# Point mutations in a minibinder against a transporter substrate-binding domain-containing protein

The target is a transporter substrate-binding domain-containing protein.

Target sequence: MMTILRWLFVALLMLSSPTFAATDELAPLRLASLEWSPYVGHALPEEGWVAAIVKAAAGAAHWRSEIAYFPWSRTLQEGLNNPEFAGYFPAFYLKEREKSCYFSHSLGNSVVGFASLSDKHFDWQSLSDLKGLTIGTVQDYANGEEFDTLVQQRLLKTDNAPSDLSNLRKLLIGRVDVIVIDQNVLRQLLITEPALSKVRQQIIFHAKALTTFSMHICFQHTPRGLILQKSFDNGLEKLNLKKMENLYFSNLLAAPNTVTLP

Starting binder sequence: GWNEDRLDDLLENIGGDSDFTINVLADVILDEYESGGKESAEEAIEFLRRKAADPSASKSARQQAERVLRRFEAGVEAAQ

In silico complex, binder last:
């Protein structure tokens, strides 16, 4: 009786005592993402402004962030469906996405609006003003419920592109009349794409925004995804996001051979 | 798909910055070809082949269509 109890106690201690190597290394938090400067990108300082926030929050929650980069449509598929990933970012909040996502708290905002050529007479006050235009959009991007509903109803005409850069190229050759794009993404493309340096002044971002989105991590809608989302948000609460934003863009301007702020 | 009237106008009216316009047009077609829009990209390529062979088109427009095709083909080869 005593001998059996001593073996059970030792076995329980051995089972309850993980290796010390696990305490010296952070477990990976694998996330799918896209190249979307200045928010996220493998070659950006700290992998981008939003990626820096994600890594800091994950680190504060004792995770090591690992970001895999894909085209956006694949990012959605990998982040939602591949069990090797915890999820994807940056995700715009949409109510219908709550069926497939446990959303983190907000990482920051994206201002989405219209860009046109400078010699185009484009002024809009309501979405009905867009009738008769061919509107450049990016495949699988959300552009707001009202806009997307009008497109689905064929009341607005769109031409999808595989990326923001392709969307901007379509504008430049007149294949589309206006494009939907994030303000910071547009400015970074115009600054960093060498082929676009001659046309920077020909592109106008319209002052009236289409919508402003909050950006999040979409954690997979699984028991593990819920645990990771709560753990990440605990880390995120420890950060001063405005200070991090200001520091990121200040350092970006100071770094040689990096993109400039919009 | 593609609006052939806009493509025709683009090729016939390329100004002094023809290299830029040719490169951007080829890159739009290549982006679609590589991203699952192959049917749309092939429509543009077929239009450009017809334009390059069209004796009623201006010499400049035929040459520019050929340059777009060559850049597209080089881009497909480089991606393999």
């Amino acid at each position: 009786m005593m001998t059996i109890l001593r073996w059970l106690f030792v076995a329980l201690l051995m089972l309850s005592s993980p290796t010390f190597a696990a305490t010296d290394e952070l477990a990976p938090l694998r996330l799918a993402s896209l190249e979307w400067s200045p928010y996220v990108g493998h070659a950006l300082p700290e992998e981008g402004w939003v990626a820096a926030i994600v890594k800091a929050a994950a680190g504060a929650a004792h995770w090591r962030s690992e970001i895999a980069y894909f085209p956006w449509s694949r990012t959605l598929q990998e982040g939602l469906n591949n069990p090797e990933f915890a999820g994807y970012f940056p995700a715009f909040y949409l109510k219908e996405r709550e069926k497939s996502c446990y959303f983190s708290h907000s990482l920051g905002n994206s201002v989405v609006g219209f860009a046109s050529l400078s010699d185009k007479h484009f002024d809009w006050q309501s979405l009905s003003d867009l009738k008769g235009l061919t509107i450049g959009t990016v495949q699988d991007y959300a552009n707001g419920e009202e806009f997307d509903t009008l497109v689905q109803q064929r009341l607005l005409k769109t031409d999808n592109a595989p990326s923001d850069l392709s969307n901007l190229r379509k504008l430049l050759i007149g294949r589309v009349d206006v494009i939907v794009i994030d303000q910071n993404v547009l400015r970074q493309l115009l600054i960093t794409e060498p082929a676009l340096s001659k046309v920077r002044q020909q592109i106008i971002f319209h002052a009236k925004a289409l919508t402003t989105f909050s950006m999040h991590i979409c954690f997979q809608h699984t028991p593990r995804g819920l645990i990771l989302q709560k753990s990440f948000d605990n880390g995120l609460e420890k950060l001063n996001l405005k200070k991090m934003e200001n520091l990121y863009f200040s350092n970006l301007l100071a770094a040689p051979n990096t993109v400039t702020l919009p | 798909g593609w609006n052939e009237d806009r493509l025709d106008d683009l090729l016939e009216n390329i100004g002094g910055d023809s290299d830029f316009t040719i490169n951007v047009l080829a890159d739009v077609i290549l982006d679609e070809y590589e991203s699952g829009g192959k049917e749309s990209a092939e429509e543009a390529i077929e239009f450009l082949r017809r334009k390059a062979a069209d004796p009623s088109a201006s010499k400049s427009a035929r040459q520019q269509a050929e340059r777009v095709l060559r850049r597209f083909e080089a881009g497909v080869e480089a991606a393999q």

All structures and effects on binding described here are computed, not measured, and reflect how a structure prediction model rates the interface.

Trial 1. With p.Glu32Met, in helix 2 of the binder, predicted affinity falls. Glu32 forms salt bridges with target Lys170 and Arg175, despite lying near the like charge of target Asp159, whereas neutral Met32 only rests against Arg175. The pose shifts: binder Asn3 gains a backbone hydrogen bond with target Gly174, but binder Arg6 loses its bonds to target Gly174 and Asp177, and binder Val24 leaves target Ile173. The lost charge pairs probably outweigh the gains, and the starting design remains the parent.

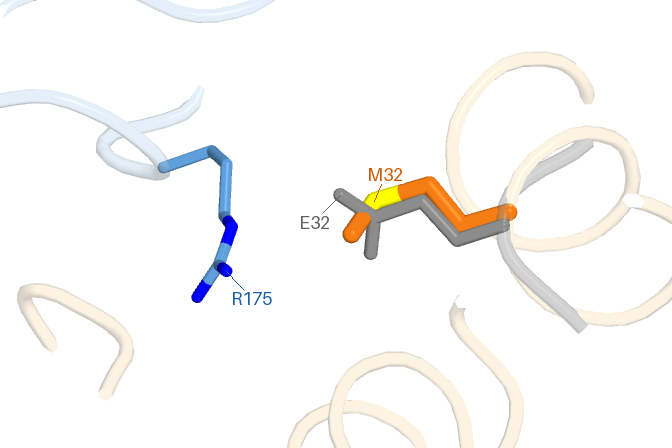
Close-up of p.Glu32Met by target Arg175, with the old binder laid onto the new pose, the old side chain in gray, the new one in orange and the target in blue. In every panel, a dashed line is a polar contact in that particular model; a bond that most other predictions lack is treated as absent in the text.

Trial 2. The mutation p.Asp31Asn, also in helix 2, is predicted to be severely damaging. Asp31 lies against target Ser166, hydrogen-bonds to it and forms a salt bridge with target Arg169. With Asn31, the binder cannot be placed reliably. Asparagine has nearly the same shape and can still form hydrogen bonds, so the missing negative charge is the likely cause. The parent is kept.

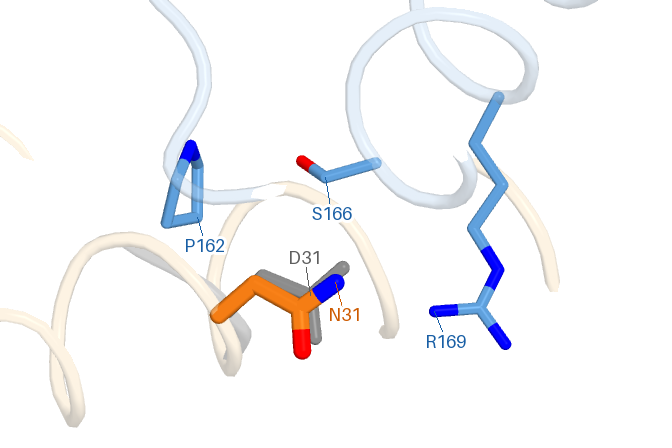
Close-up of p.Asp31Asn on the parent's pose, with target Pro162, Ser166 and Arg169.

Trial 3. Predicted affinity falls steeply with p.Glu32Leu, which is discarded. The model settles on no dependable pose, so new contacts cannot be assigned. Leucine cannot reproduce the salt bridges to target Lys170 and Arg175, and a hydrocarbon side chain appears to be a poor match for these charged partners.

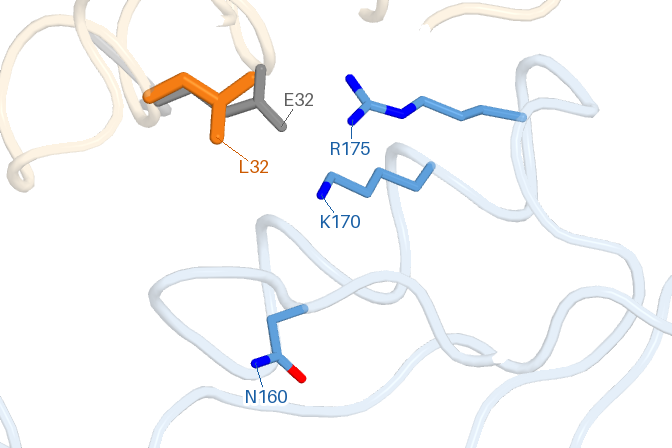
Close-up of p.Glu32Leu on the parent's pose, with target Asn160, Lys170 and Arg175.

Trial 4. The helix 2 mutation p.Val24Leu is inferior by the score. Val24 sits against Arg169 and Ile173 in a target helix, and Leu24 keeps both while also reaching target Leu172. However, binder Val28 loses touch with target Lys170, and binder Arg6 trades its bonds to target Gly174 and Asp177 for a hydrogen bond to the backbone of Leu172 and nearby packing. The larger side chain may disturb the surrounding fit more than its added contact is worth. Val24 stays.

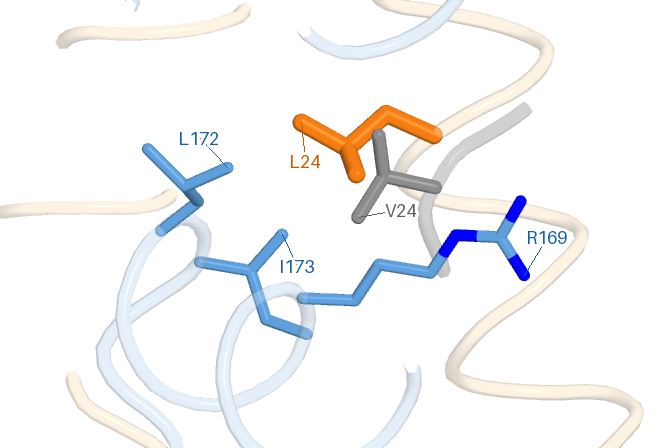
Close-up of p.Val24Leu with target Arg169, Leu172 and Ile173.

Trial 5. In helix 4, p.Glu77Arg is predicted to strengthen binding. Neither the old nor the new side chain holds a stable contact with the target, although binder Leu25 now meets target Ile173. The charge reversal may act indirectly, through the binder's fold or net charge, but the contacts do not establish a mechanism. This variant becomes the parent.

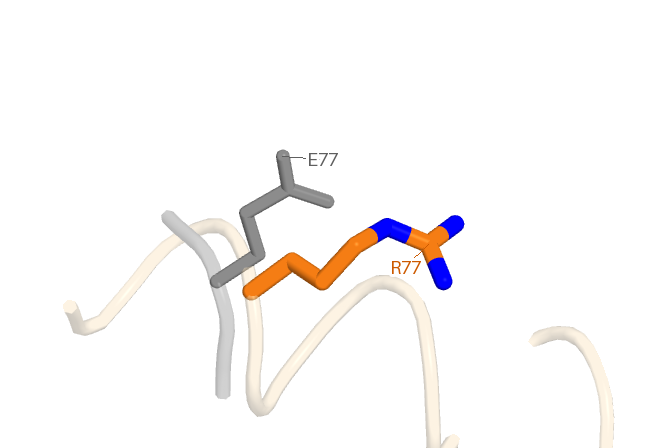
Close-up of p.Glu77Arg, with no target residue near enough to be drawn.

Trial 6. The variant carrying p.Glu32Phe has much lower predicted affinity and is set aside. Its position on the target is too uncertain to interpret. An aromatic ring can in principle stack against a positive group, but here it seems unable to replace the salt bridges from binder Glu32 to target Lys170 and Arg175.

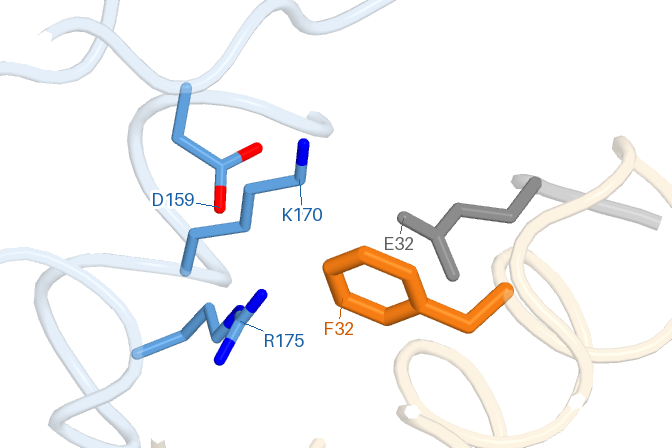
Close-up of p.Glu32Phe with target Asp159, Lys170 and Arg175.

Trial 7. The mutation p.Val24Ala is predicted to weaken binding greatly. Where valine presses against target Arg169 and Ile173, alanine only grazes Ile173. Binder Leu25 also loses Ile173, and a new contact between binder Phe20 and target Leu172 does not appear to compensate. Together with trial 4, this suggests a space that valine fills well, alanine underfills and leucine crowds. The parent is unchanged.

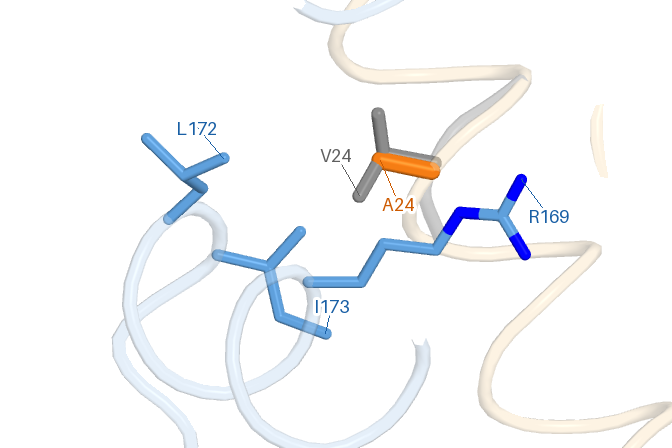
Close-up of p.Val24Ala with target Arg169, Leu172 and Ile173.

Trial 8. The mutation p.Glu32Asp is predicted to be tolerated, ranking about level with the parent. The shorter acid keeps the salt bridges to target Lys170 and Arg175 and is no longer close to target Asp159. Binder Leu10 gains contact with target Ile173, and binder Ser40 hydrogen-bonds to target Arg175, without a net benefit. Charge therefore seems to matter more than length at this position. Glu32 is retained.

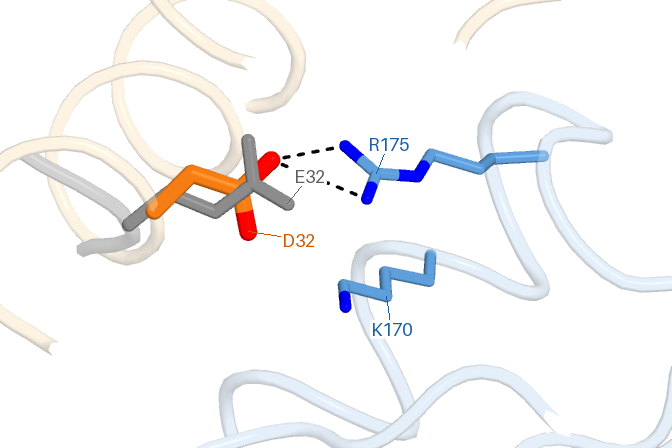
Close-up of p.Glu32Asp with target Lys170 and Arg175.

Trial 9. Predicted affinity is essentially unchanged by p.Ser60Lys in helix 4. Neither serine nor lysine engages the target persistently. Added positive charge on this helix is thus not enough in itself to repeat the gain of trial 5, and the mutation is not carried forward.

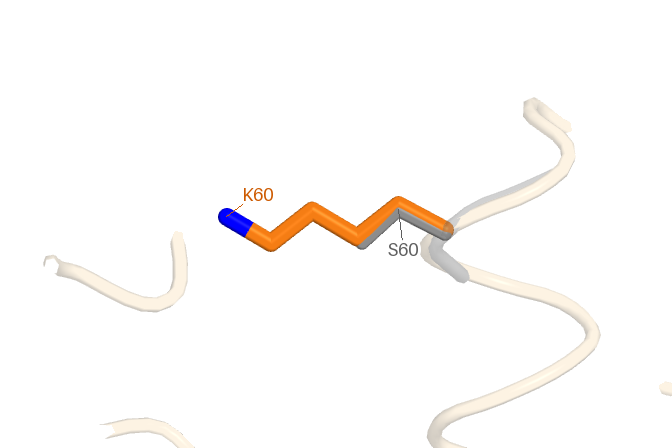
Close-up of p.Ser60Lys, with no target residue within drawing range.

Trial 10. With p.Glu32Ala, predicted affinity falls sharply, so the parent stands. Trimming the side chain to a methyl group removes the acid that pairs with target Lys170 and Arg175, and no credible pose remains. Because alanine is small and suits helices, the result points to the missing charge, rather than bulk alone, as the problem with the neutral replacements.

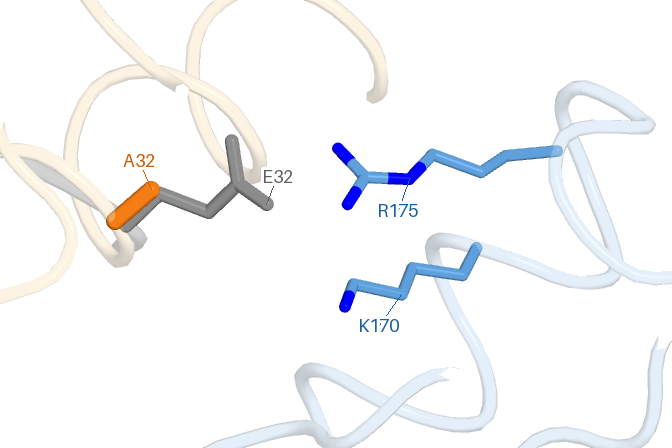
Close-up of p.Glu32Ala on the parent's pose, with target Lys170 and Arg175.

Trial 11. The mutation p.Glu32Val is far inferior by the score and is dropped. Val32 touches target Arg175 but forms no salt bridge with it or with Lys170. Binder Arg6 again leaves target Gly174 and Asp177, moving to Ile173 and the backbone of Leu172, and binder Leu10 gains contact with target Ile173 as binder Trp2 loses it. As with methionine, losing the acid appears to unsettle contacts well beyond position 32.

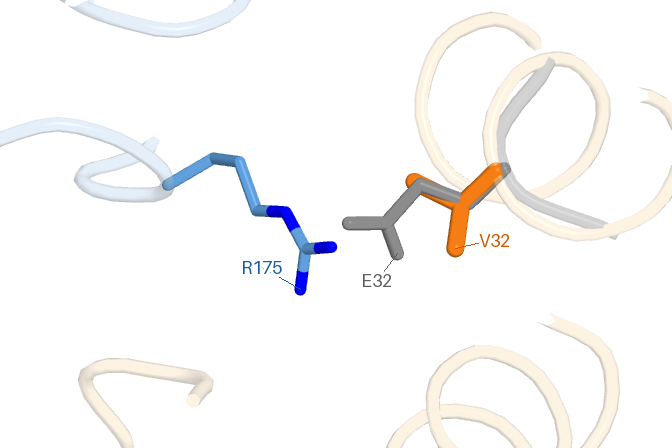
Close-up of p.Glu32Val by target Arg175, with the old binder laid onto the new pose.

Trial 12. In helix 2, p.Leu25Phe leaves predicted affinity about the same. Phe25 lies against target Ile173 just as Leu25 does. This position seems to have room for a larger hydrophobic side chain, unlike its neighbor at 24, but the ring finds no additional partner. Leu25 is kept.

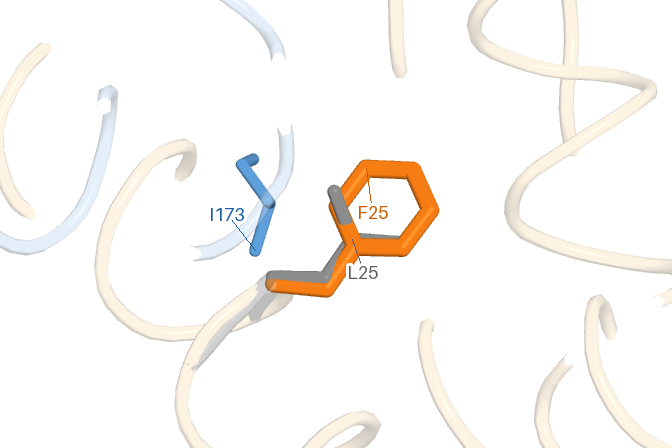
Close-up of p.Leu25Phe with target Ile173.

Trial 13. The helix 1 mutation p.Arg6Asp is predicted to be highly damaging. Arg6 reaches a target loop, where it hydrogen-bonds to the backbone of Gly174 and forms a salt bridge with Asp177. Asp6 makes no lasting contact, and binder Leu25 comes away from target Ile173. A short acid cannot donate that hydrogen bond and may be repelled by Asp177. The parent keeps Arg6.

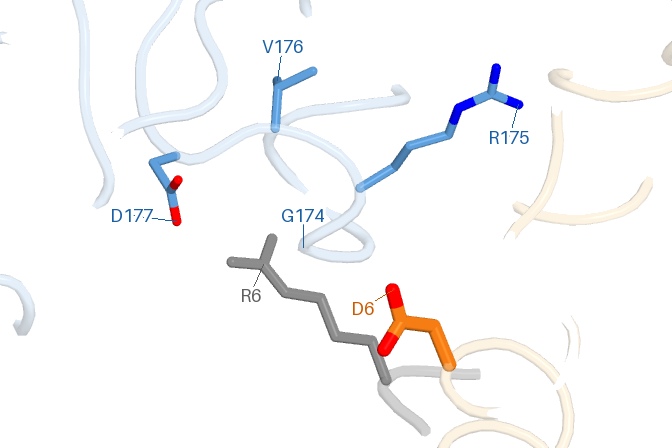
Close-up of p.Arg6Asp with target Gly174, Arg175, Val176 and Asp177.

Trial 14. Predicted affinity rises with p.Gln64Tyr in helix 4. Position 64 has no consistent target contact before or after the mutation. Binder Leu10 gains contact with target Ile173, but the same contact accompanies no improvement in trial 8, so the contacts leave this gain unexplained. The variant, carrying Tyr64 and Arg77, becomes the parent.

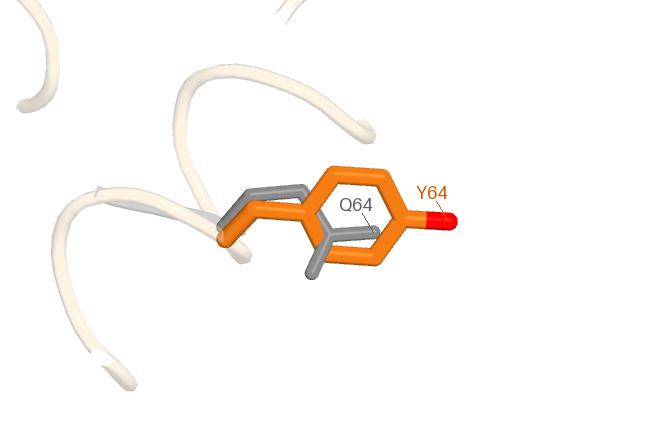
Close-up of p.Gln64Tyr, with no target residue close enough to be shown.

Trial 15. The mutation p.Gly37Gln, in the loop after helix 2, is predicted to be advantageous. Gly37 has no regular contact with the target, whereas Gln37 hydrogen-bonds to the backbone of Asn160 in a target strand. The long polar side chain plausibly adds an anchor at the edge of the interface, even though binder Leu10 loses its contact with target Ile173. Gln37 is carried into the new parent.

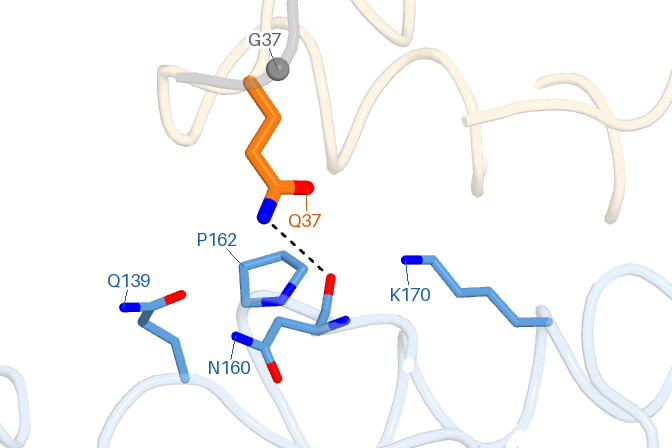
Close-up of p.Gly37Gln with target Gln139, Asn160, Pro162 and Lys170.

Trial 16. Predicted affinity is far lower with p.Glu32Arg. The salt bridges to target Lys170 and Arg175 disappear, and the binder takes a different pose in which Arg32 hydrogen-bonds to the side chain and backbone of target Ser250. Repulsion between like charges probably disfavors the original placement. The parent is retained.

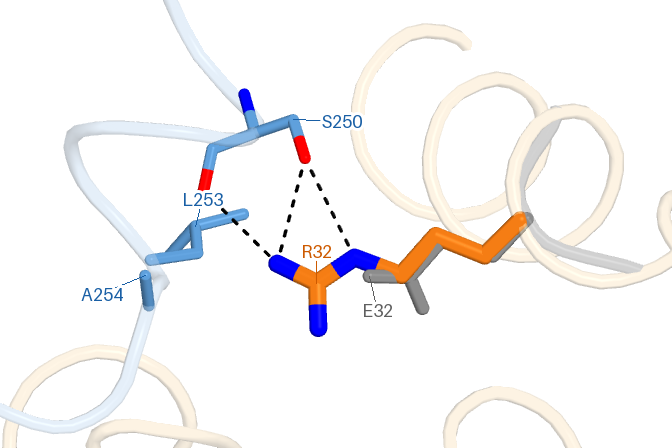
Close-up of p.Glu32Arg with target Ser250, Leu253 and Ala254, the old binder being laid onto the new pose.

Trial 17. The mutation p.Arg6Glu is predicted to weaken binding severely and is not adopted. Glu6 keeps neither the hydrogen bond to the target Gly174 backbone nor the salt bridge with target Asp177, and it finds no stable substitute. The longer acid repeats the result for aspartate, consistent with this loop preferring a positive hydrogen-bond donor.

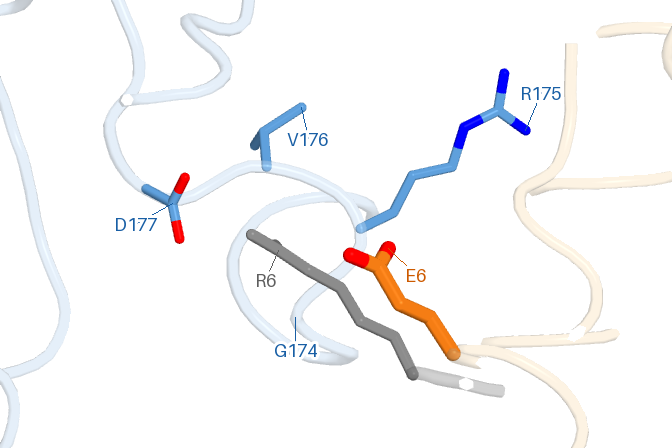
Close-up of p.Arg6Glu with target Gly174, Arg175, Val176 and Asp177.

The best design overall is the variant from trial 15, combining p.Gly37Gln, p.Gln64Tyr and p.Glu77Arg. Its predicted affinity is far higher than that of the starting design, and its interface is modelled with confidence.

Final binder sequence: GWNEDRLDDLLENIGGDSDFTINVLADVILDEYESGQKESAEEAIEFLRRKAADPSASKSARQYAERVLRRFEAGVRAAQ

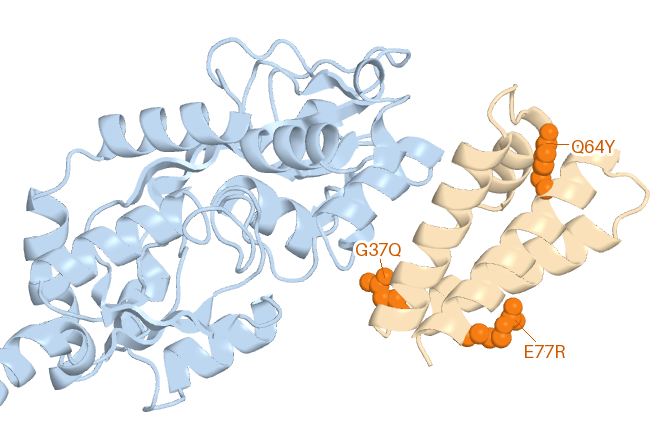
The final complex, with the target in pale blue, the binder in pale orange and the side chains that differ from the start as orange spheres.

Against this target, the predictions favor a binder that covers Ile173 with hydrophobic side chains and matches the charges around it. Binder helix 2 carries most of the interface. It needs an acid at position 32, either glutamate or aspartate, for target Lys170 and Arg175, and aspartate at 31 for target Ser166 and Arg169. Valine is the best size tried at 24, while leucine and phenylalanine serve about equally at 25. Outside this helix, the predictions favor arginine at 6 for target Gly174 and Asp177, and glutamine at 37 for the target Asn160 backbone. Tyr64 and Arg77 in the binder also improve predicted affinity, with no steady target contact to explain why.

Other contacts in the final model are not tested by mutation. Binder Asp17 and Asp27 pair with target Lys198 and Arg169, respectively, and binder Trp2 and Val28 help cover target Ile173. Binder Phe20 rests on target Val199, and binder Ser35 on target Pro162.

The predictions argue against a neutral or positive residue at binder position 32, asparagine at 31, an acid at 6, and shrinking or enlarging Val24. In these models, extra packing does not make up for a lost salt bridge.